# Substitutions in a minibinder against a Microbacterium AbiEi antitoxin domain

The binder covered a mixed surface of helices and loops, where valine, proline and alanine side chains lay among charged arginine, glutamate and aspartate residues. This surface belonged to a type IV toxin-antitoxin system AbiEi family antitoxin domain-containing protein from Microbacterium.

Target sequence: MDVAAWVRQHGGVVRVSRVVDAGASRSAIAAAIARGSLMRVTRGWVAVPAADDLLVGAARRAVVITCVTQAARLGLWVLDRGELPHVAAPPHAGRAPTTEAVVHRRRPLVPRHPDALVDVVENVLLTVANCQPHEAALTVWESALRQGLVSSVALKRLALPPRARRLLDARGPGAS

Starting binder, 76 residues: MPKKKTLRYNKNGDDGDDDDNMVEFPVPEEFLDLLVIAHPKRSDEFLIKQKLLPWSDKQQKAILKYVRKERKKRRQ

Structure prediction before any mutation:
């Protein structure tokens, strides 16, 4: 198994246990690190040298890329990303100081896998709704629906807080 | 308290159900419900796979099997 190629094909930053579950031996992983085709990010995490710095940082800090940062990465329409990456962390976890990131600590709409580095689109929409002005949030939400990443039927079945529900309800049929 | 559902896969990767080779793992029920509700068609499975990236390959297969089975039940 070419460990570095596998990691590259799986986003460039992965949990060591995932690589082992895919069939790599721990000695093969250690050898890839020794020859420089793979690097250790932090305990339990490896990356290829060309890995996305946002993903490396998320793994190092135990946070999840979300809100306008992940919206942009998903190809959604984002009016203004701001200067700092937006991340999610549990109320008392994660190591992203507020001077280096915008940190979201509210309960997610969809439970996050402990090893997630990026948020699911439904959580991205929720964090955008809580964080961004109405027009900017509406732009992100409309693009997600138009691109088919979510459906209004599915969103209506979620327990949306009032701010997010107002965004969903503000959409008119066929509005441009 | 978030509820979890236990799913299973064969640790050798085949479709057998020999209990000596089965591995169990928990999945939040809210996440499974989302996958079934938000992605009702087989053609939407690429969207499901994007949500499954942090799960192991064997866990992903077990989750997809559950979603397909649950879709069938809800159509009947």
């Amino acid at each position: 198994m070419d460990v570095a190629a596998w990691v590259r094909q799986h986003g460039g930053v992965v949990r060591v246990s995932r690589v082992v579950d895919a069939g790599a031996s721990r000695s093969a992983i250690a050898a890839a690190i020794a020859r420089g085709s793979l690097m250790r990010v932090t305990r339990g995490w490896v990356a290829v040298p060309a890995a996305d710095d946002l993903l490396v940082g998320a793994a190092r800090r135990a946070v999840v890329i979300t809100c306008v940062t992940q919206a942009a990465r998903l190809g959604l329409w984002v009016l203004d990303r701001g200067e700092l990456p937006h991340v999610a962390a549990p109320p008392h976890a994660g190591r992203a100081p507020t001077t280096e990131a915008v940190v979201h600590r509210r309960r997610p709409l969809v439970p996050r896998h402990p090893d997630a580095l990026v948020d699911v689109v439904e959580n991205v929409l929720l964090t955008v709704a809580n964080c961004q002005p109405h027009e900017a949030a509406l732009t992100v939400w409309e693009s997600a629906l138009r691109q088919g990443l979510v459906s209004s039927v599915a969103l209506k079945r979620l327990a949306l807080p009032p701010r997010a529900r107002r965004l969903l309800d503000a959409r008119g049929p066929g509005a441009s | 308290m978030p509820k979890k559902k236990t799913l299973r896969y064969n640790k050798n990767g085949d479709d057998g159900d020999d209990d000596d080779n089965m591995v169990e793992f928990p999945v939040p029920e809210e996440f499974l419900d989302l996958l079934v509700i938000a992605h009702p068609k087989r053609s939407d499975e690429f969207l499901i796979k994007q949500k499954l990236l942090p799960w192991s390959d064997k866990q992903q297969k077990a989750i997809l099997k559950y979603v397909r089975k649950e879709r069938k039940k809800r159509r009947q």

All structures and binding effects described here were computed, not measured.

Target residues are labeled as such, and all others belong to the binder. Initially, the binder's first helix lay across target Val110, Pro111 and Ala154, and its second helix met target Val120 and Glu122. The following loop reached target Arg18 and His113. Each mutant was made from, and compared with, the best design so far, termed the reference.

## 1. F31Y + L47K

Phe31 in the first helix rested on target Val110, while Leu47 in the second grazed target Gly148 and Leu149. On this prediction, the pair would make binding much weaker, and it was discarded. Lys47 hydrogen-bonded to the target Gly148 backbone, but Tyr31 only brushed target Pro111. Lost hydrophobic packing may have contributed, although neither substitution was tested alone.

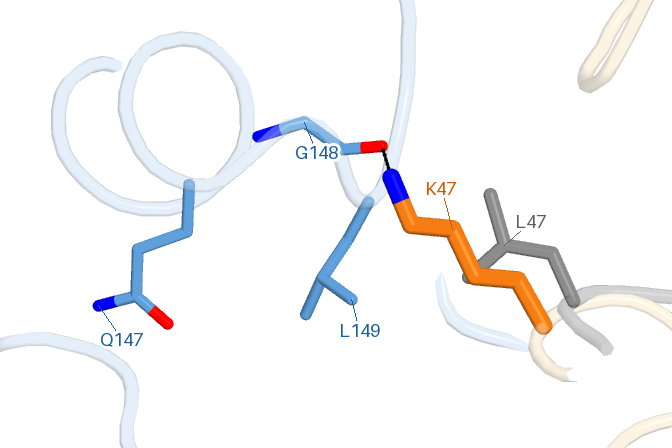
L47K near target Gln147, Gly148 and Leu149, with the old side chain gray, the new one orange and target residues blue. In every panel, a dashed line is a polar contact in that particular model; only those that persist from model to model count as bonds in the text.

## 2. P28G + L53F

Pro28 in the second strand contacted target Pro111, and the backbone of loop residue Leu53 hydrogen-bonded to target Arg18. When modeled, this mutant appeared to impair binding and was not kept. Phe53 retained the bond and reached target Val118 and Val120, but Gly28 made no stable contact, and Glu30 left target Pro111. Glycine may have loosened the strand, though its effect was not isolated.

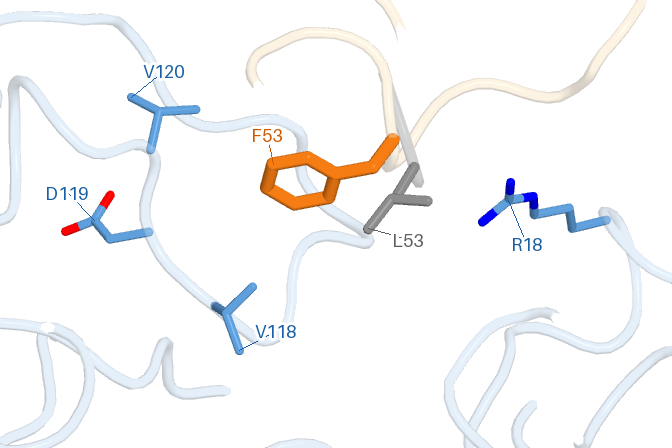
L53F with target Arg18, Val118 and Val120.

## 3. L34E + S56A

Leu34 in the first helix lay against target Val110, Glu122 and Leu158, and loop residue Ser56 against target Asp21. The computed binding call was a large loss, so the reference stood. The mutant could not be placed reliably on the target. One plausible cause was the introduction of a carboxylate among hydrophobic side chains and beside the acidic target Glu122.

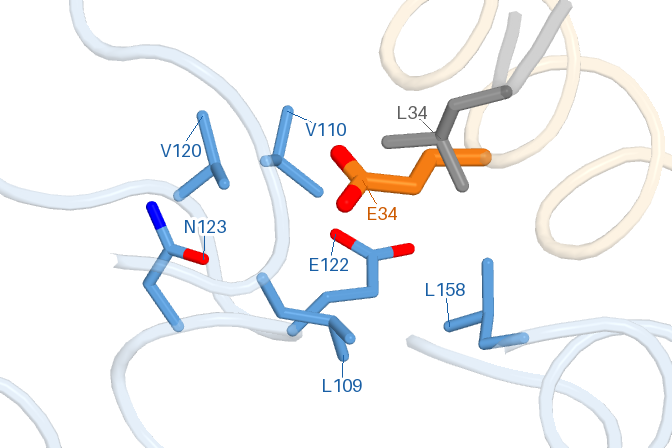
L34E superimposed on the reference pose, with target Val110, Glu122 and Leu158.

## 4. I37E

Ile37 in the first helix touched target Ala154 and Arg157. With I37E, predicted affinity rose, and this mutant became the reference. Glu37 stayed against target Arg157 and formed a salt bridge with it, suggesting a benefit from complementary charge. Elsewhere, Ala38 settled on target Ala154, His39 hydrogen-bonded to target Glu122, and Arg42 bonded to the target Gly148 backbone.

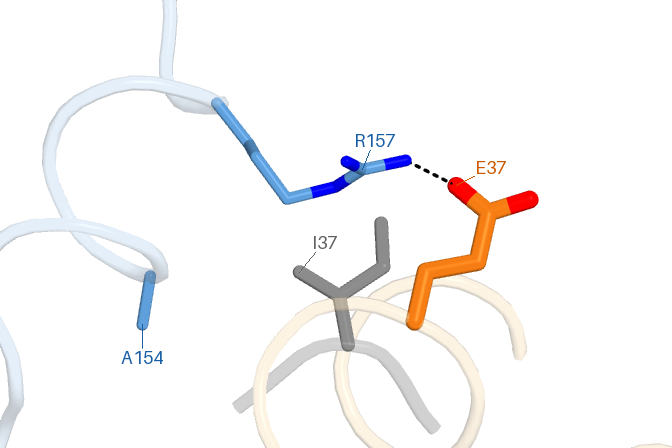
I37E with target Ala154 and Arg157.

## 5. W55Y

Loop residue Trp55 leaned on target His113 and hydrogen-bonded through its backbone to target Arg18. The prediction was that W55Y would weaken binding, and it was set aside. Tyr55 still met target His113, but target Arg18 lost both that backbone bond and its salt bridge with Asp57. The smaller ring may have shifted the loop in this background.

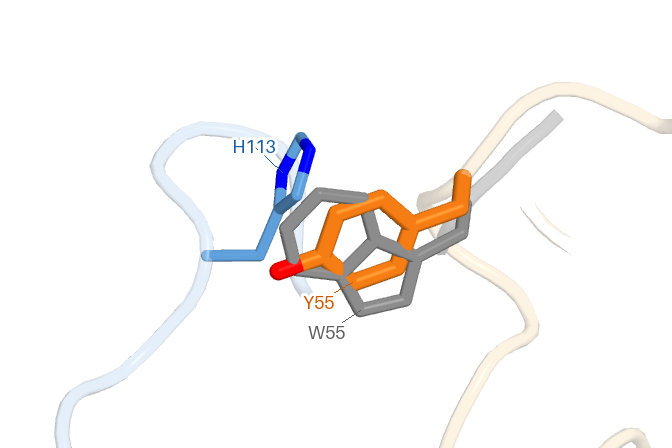
W55Y beside target His113.

## 6. L34I

In the reference, Leu34 contacted target Val110 and Glu122. The modeled L34I substitution appeared to leave binding essentially unaffected, and leucine was retained. Ile34 touched target Val110 and Leu158, while Phe31 gained contact with target Pro111. This patch seemed to accept either isomer, probably because size and hydrophobicity were preserved.

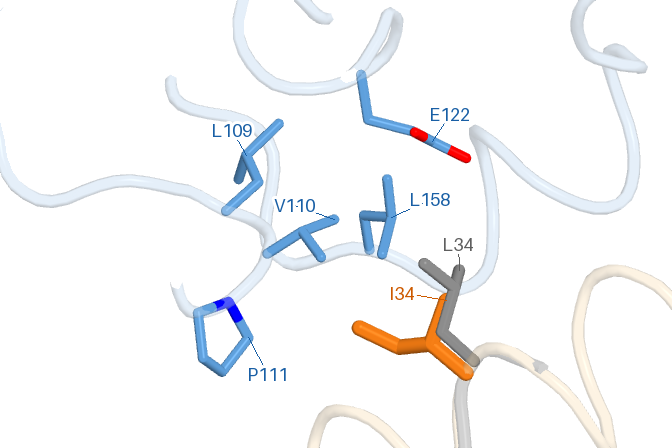
L34I with target Val110, Pro111, Glu122 and Leu158.

## 7. H39Y

His39, in the loop after the first helix, hydrogen-bonded to target Glu122. The predicted result for H39Y was a loss of binding strength, leaving the reference unchanged. Tyr39 kept the bond and reached target Ala154, but Arg42 released target Gly148, and Leu47 replaced Phe46 against target Leu149. Accommodating the larger ring may have cost more than it contributed here.

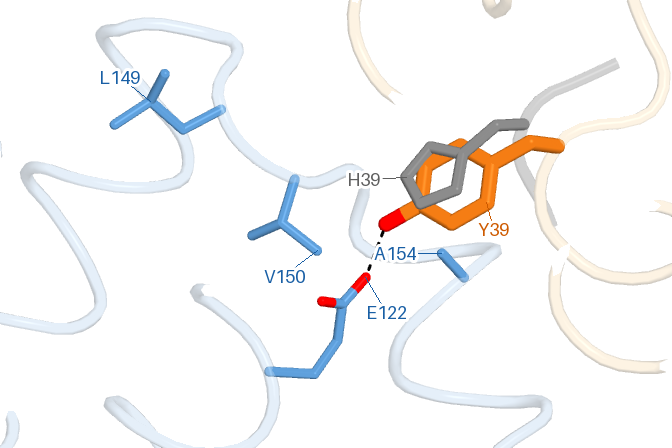
H39Y with target Glu122, Leu149, Val150 and Ala154.

## 8. E37P

Glu37 formed a salt bridge with target Arg157. With E37P, computed affinity fell, and glutamate was kept. Pro37 scarcely reached the arginine, and the hydrogen bonds from His39 to target Glu122 and from Arg42 to target Gly148 disappeared. Proline lacks both a charge and a backbone amide hydrogen, so it may have distorted the helix as well as removing the ion pair.

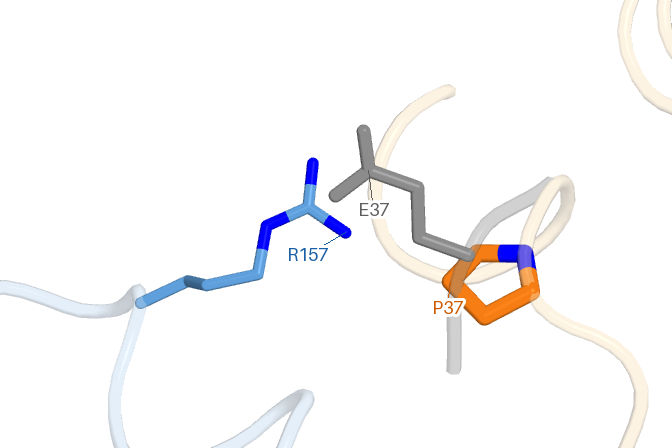
E37P beside target Arg157, with the earlier binder superimposed on the new pose.

## 9. F46L + L53M

Phe46 in the second helix covered target Leu149, and the Leu53 backbone bonded to target Arg18. On this prediction, the pair would make binding weaker, so it was dropped. Met53 preserved the bond and reached target His10, but Leu46 had no persistent partner. Ala38 and His39 also lost their contacts with target Ala154 and Glu122, respectively. The cost could not be assigned to either substitution.

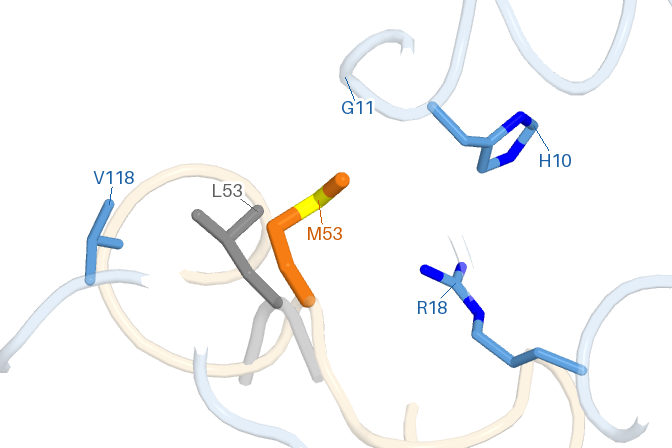
L53M with target His10, Arg18 and Val118.

## 10. L53V

Leu53 engaged target Arg18 through its main chain. Modeling suggested that L53V impaired binding, and the reference was retained. Val53 made the same bond, yet Ala38, His39 and Arg42 lost their respective contacts with target Ala154, Glu122 and Gly148. Local contacts did not explain this, although a β-branched residue might have altered the loop and tilted the binder.

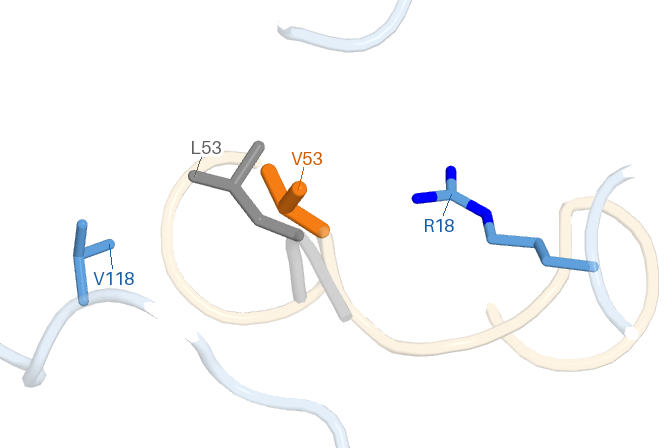
L53V with target Arg18 and Val118.

## 11. A38I + S56W

Ala38, at the end of the first helix, sat against target Ala154, while Ser56 lightly touched target Arg18 and Asp21. The computed call was a large loss in binding, and both substitutions were discarded. No trustworthy arrangement of the complex emerged. Each replaced a small side chain with a bulky one, so crowding at either site was possible.

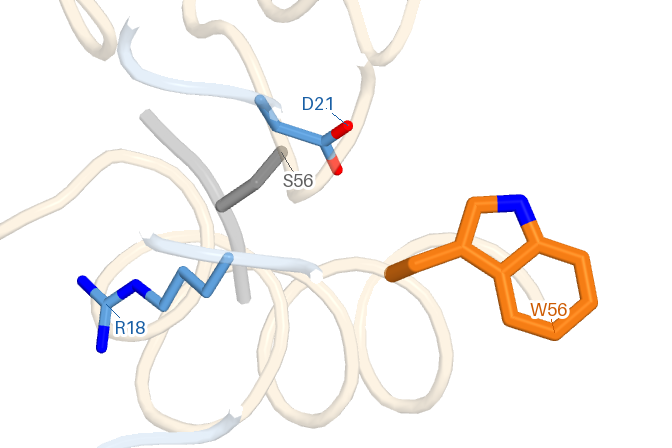
S56W superimposed on the reference pose, with target Arg18 and Asp21.

## 12. S56E

Ser56 made only glancing contact with target Arg18 and Asp21. With S56E, expected affinity fell, and serine stayed. Glu56 pressed against target Asp21, bringing like charges together, so repulsion was a likely cause. Ala38 also parted from target Ala154, and His39 lost its bond to target Glu122.

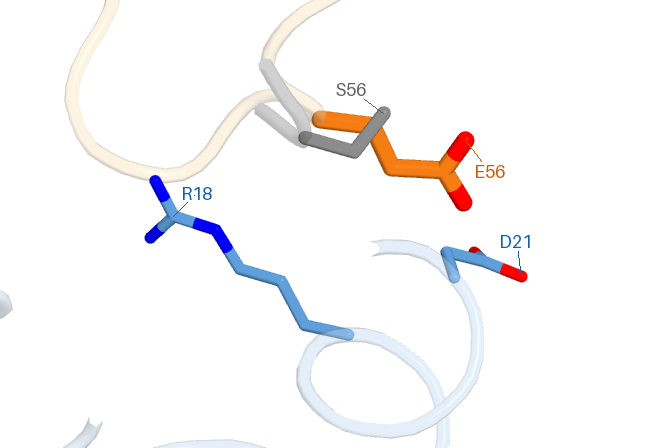
S56E with target Arg18 and Asp21.

## 13. P54T

Loop residue Pro54 nestled against target His113 and Ala116. P54T was predicted to make binding much weaker and was not adopted. Thr54 touched target His113 and Asp115, while the Asp57 salt bridge to target Arg18 and the His39 bond to target Glu122 were lost. The rigid proline ring may have held the loop in a shape that supported the wider interface.

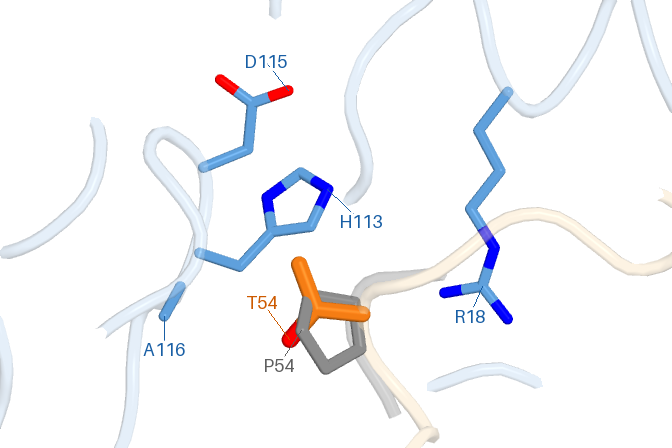
P54T with target Arg18, His113, Asp115 and Ala116.

## 14. H39Y + K51Y

His39 hydrogen-bonded to target Glu122, while Lys51 in the second helix formed a salt bridge with that glutamate and lay on target Val120. The modeled pair appeared to enhance binding, and both substitutions joined I37E in the reference.

Both tyrosines hydrogen-bonded to target Glu122, and Tyr51 lay against it and target Val120. Tyr39 covered target Val150, Ser151 and Ala154 and bonded to the target Ser151 backbone. Ala38 gained a backbone bond to target Ser151 and contact with target Val153, and Leu34 reached target Ala154, although Phe46 left target Leu149. Tyrosine probably suited this site by combining a hydroxyl for the carboxylate with a ring for its nonpolar surroundings. Since H39Y alone had been unfavorable, the substitutions may have cooperated, but K51Y was never tested alone.

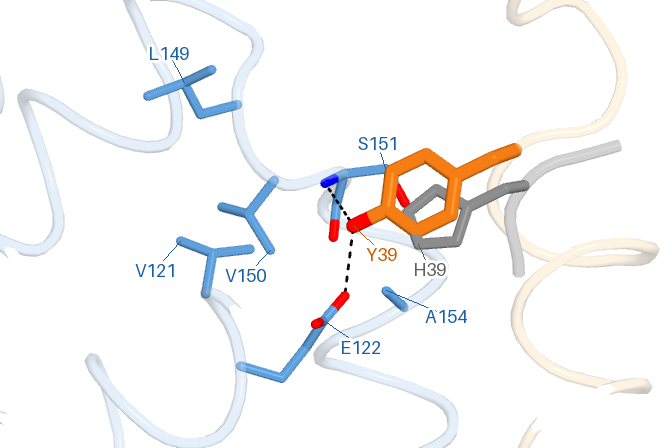
H39Y with target Glu122, Val150, Ser151 and Ala154.

## 15. Y39F + L53N

Tyr39 hydrogen-bonded to target Glu122 and Ser151, and the Leu53 backbone to target Arg18. The predicted binding call was a loss, and the reference stood. Asn53 maintained the backbone bond, but Phe39 only skimmed target Glu122, Leu149 and Val150, and Ala38 lost its hold on target Ser151 and Val153. The missing hydroxyl offered a plausible explanation, though a contribution from L53N could not be excluded.

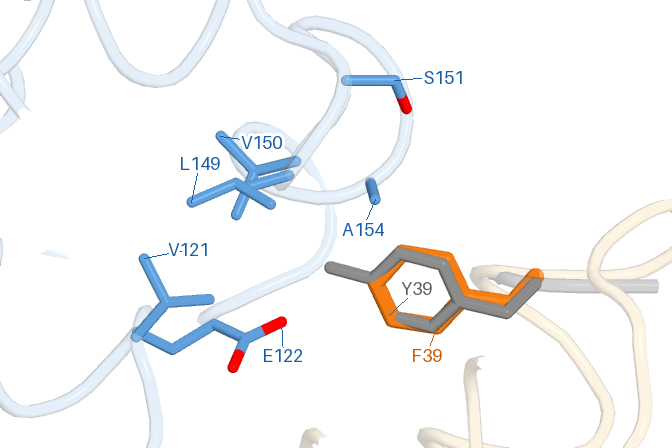
Y39F with target Glu122, Leu149, Val150 and Ser151.

## 16. Y51S

Tyr51 lay across target Val120 and Glu122 and hydrogen-bonded to the latter. With Y51S, predicted affinity fell sharply, and tyrosine was retained. Ser51 hardly reached target Val120. Leu34 left target Ala154, and Ala38 left target Ser151 and Val153, although Glu30 gained a salt bridge with target Arg107. Serine was presumably too short to fill the space or deliver its hydroxyl to the glutamate.

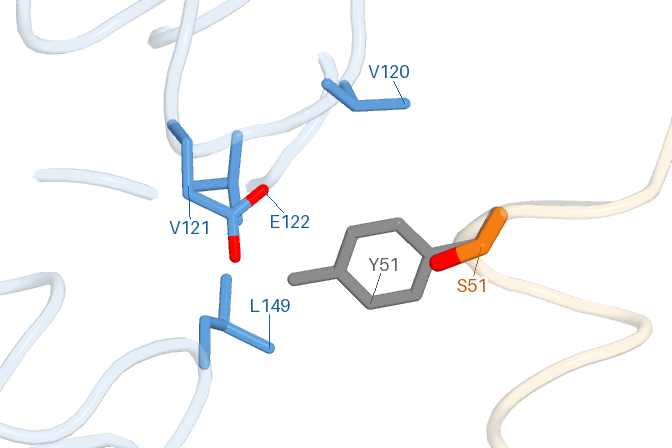
Y51S with target Val120, Val121, Glu122 and Leu149.

## 17. W55Y

Trp55 now contacted target His113 without its earlier backbone bond to target Arg18. On this prediction, W55Y would make binding little different, and tryptophan was kept. Tyr55 preserved the contact with target His113, while the Glu37 salt bridge to target Arg157 disappeared without evident penalty. The contrast with mutant 5 may have arisen because position 55 had no backbone bond to lose and the Asp57 salt bridge survived.

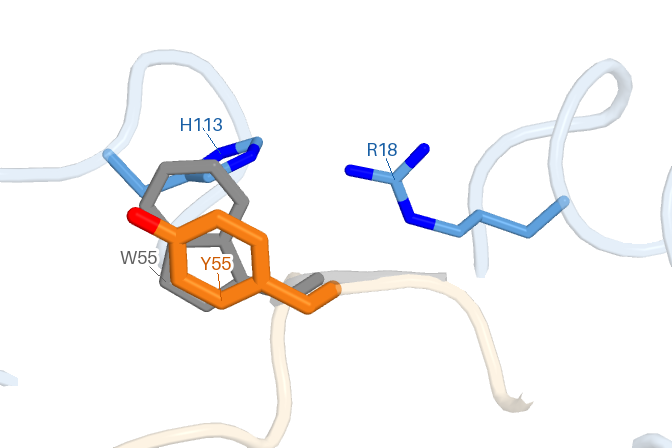
W55Y with target Arg18 and His113.

## 18. L53Q

Leu53 still bonded to target Arg18 through its backbone. In the model, L53Q appeared to leave binding about the same, and it was not carried forward. Gln53 made the same bond, and no other contacts changed. A hydrophobic side chain therefore seemed dispensable here, at least in this background.

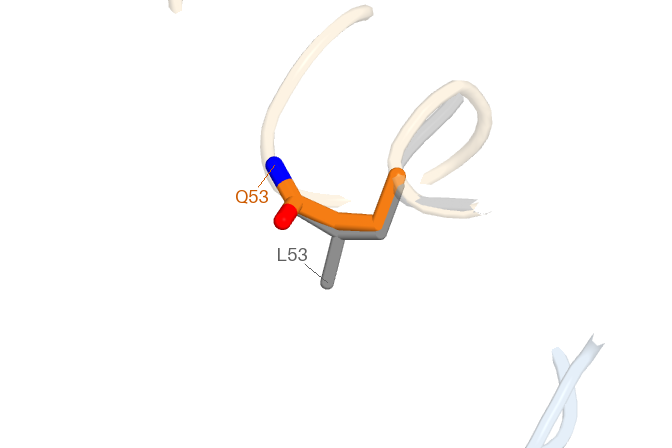
L53Q, with no target residue near enough to be drawn.

## Final design and target preferences

The best design was mutant 14, which carried I37E + H39Y + K51Y. It was predicted to bind far better than the starting binder, and its interface was modeled with confidence.

Final binder sequence: MPKKKTLRYNKNGDDGDDDDNMVEFPVPEEFLDLLVEAYPKRSDEFLIKQYLLPWSDKQQKAILKYVRKERKKRRQ

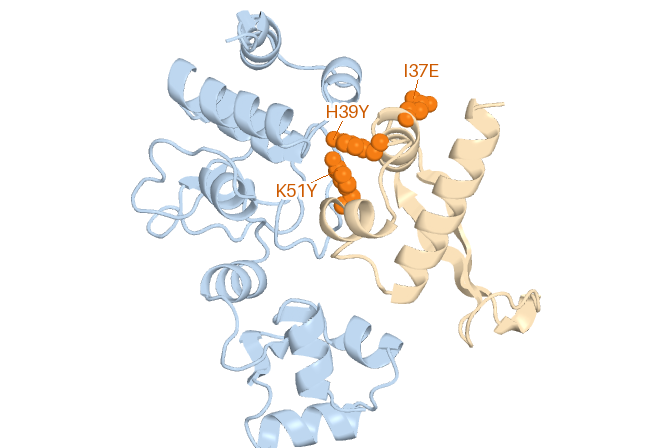
The final complex, with the target pale blue, the binder pale orange and the side chains introduced by I37E + H39Y + K51Y as orange spheres.

The predictions favored tyrosines at positions 39 and 51 together, hydrogen-bonding to target Glu122 while covering the nearby valines. They also favored glutamate at 37, opposite target Arg157, and hydrophobic side chains over target Val110: phenylalanine at 31 and leucine or isoleucine at 34. In the loop facing target His113, proline was preferred at 54, and tryptophan was the safer aromatic residue at 55. Target Arg18 was held by Asp57 and the backbone of residue 53, where glutamine was tolerated but valine, in an earlier background, was not. Pro28 and Ala38 also lay against the target, although they, like Phe31, were changed only in pairs.

The predictions argued against proline at 37, threonine at 54, a short side chain at 51 and a negative charge at 56 beside target Asp21. Less certainly, because the evidence came from double mutants, they also disfavored an acidic residue at 34, bulk at 38 or 56, and removal of the Tyr39 hydroxyl.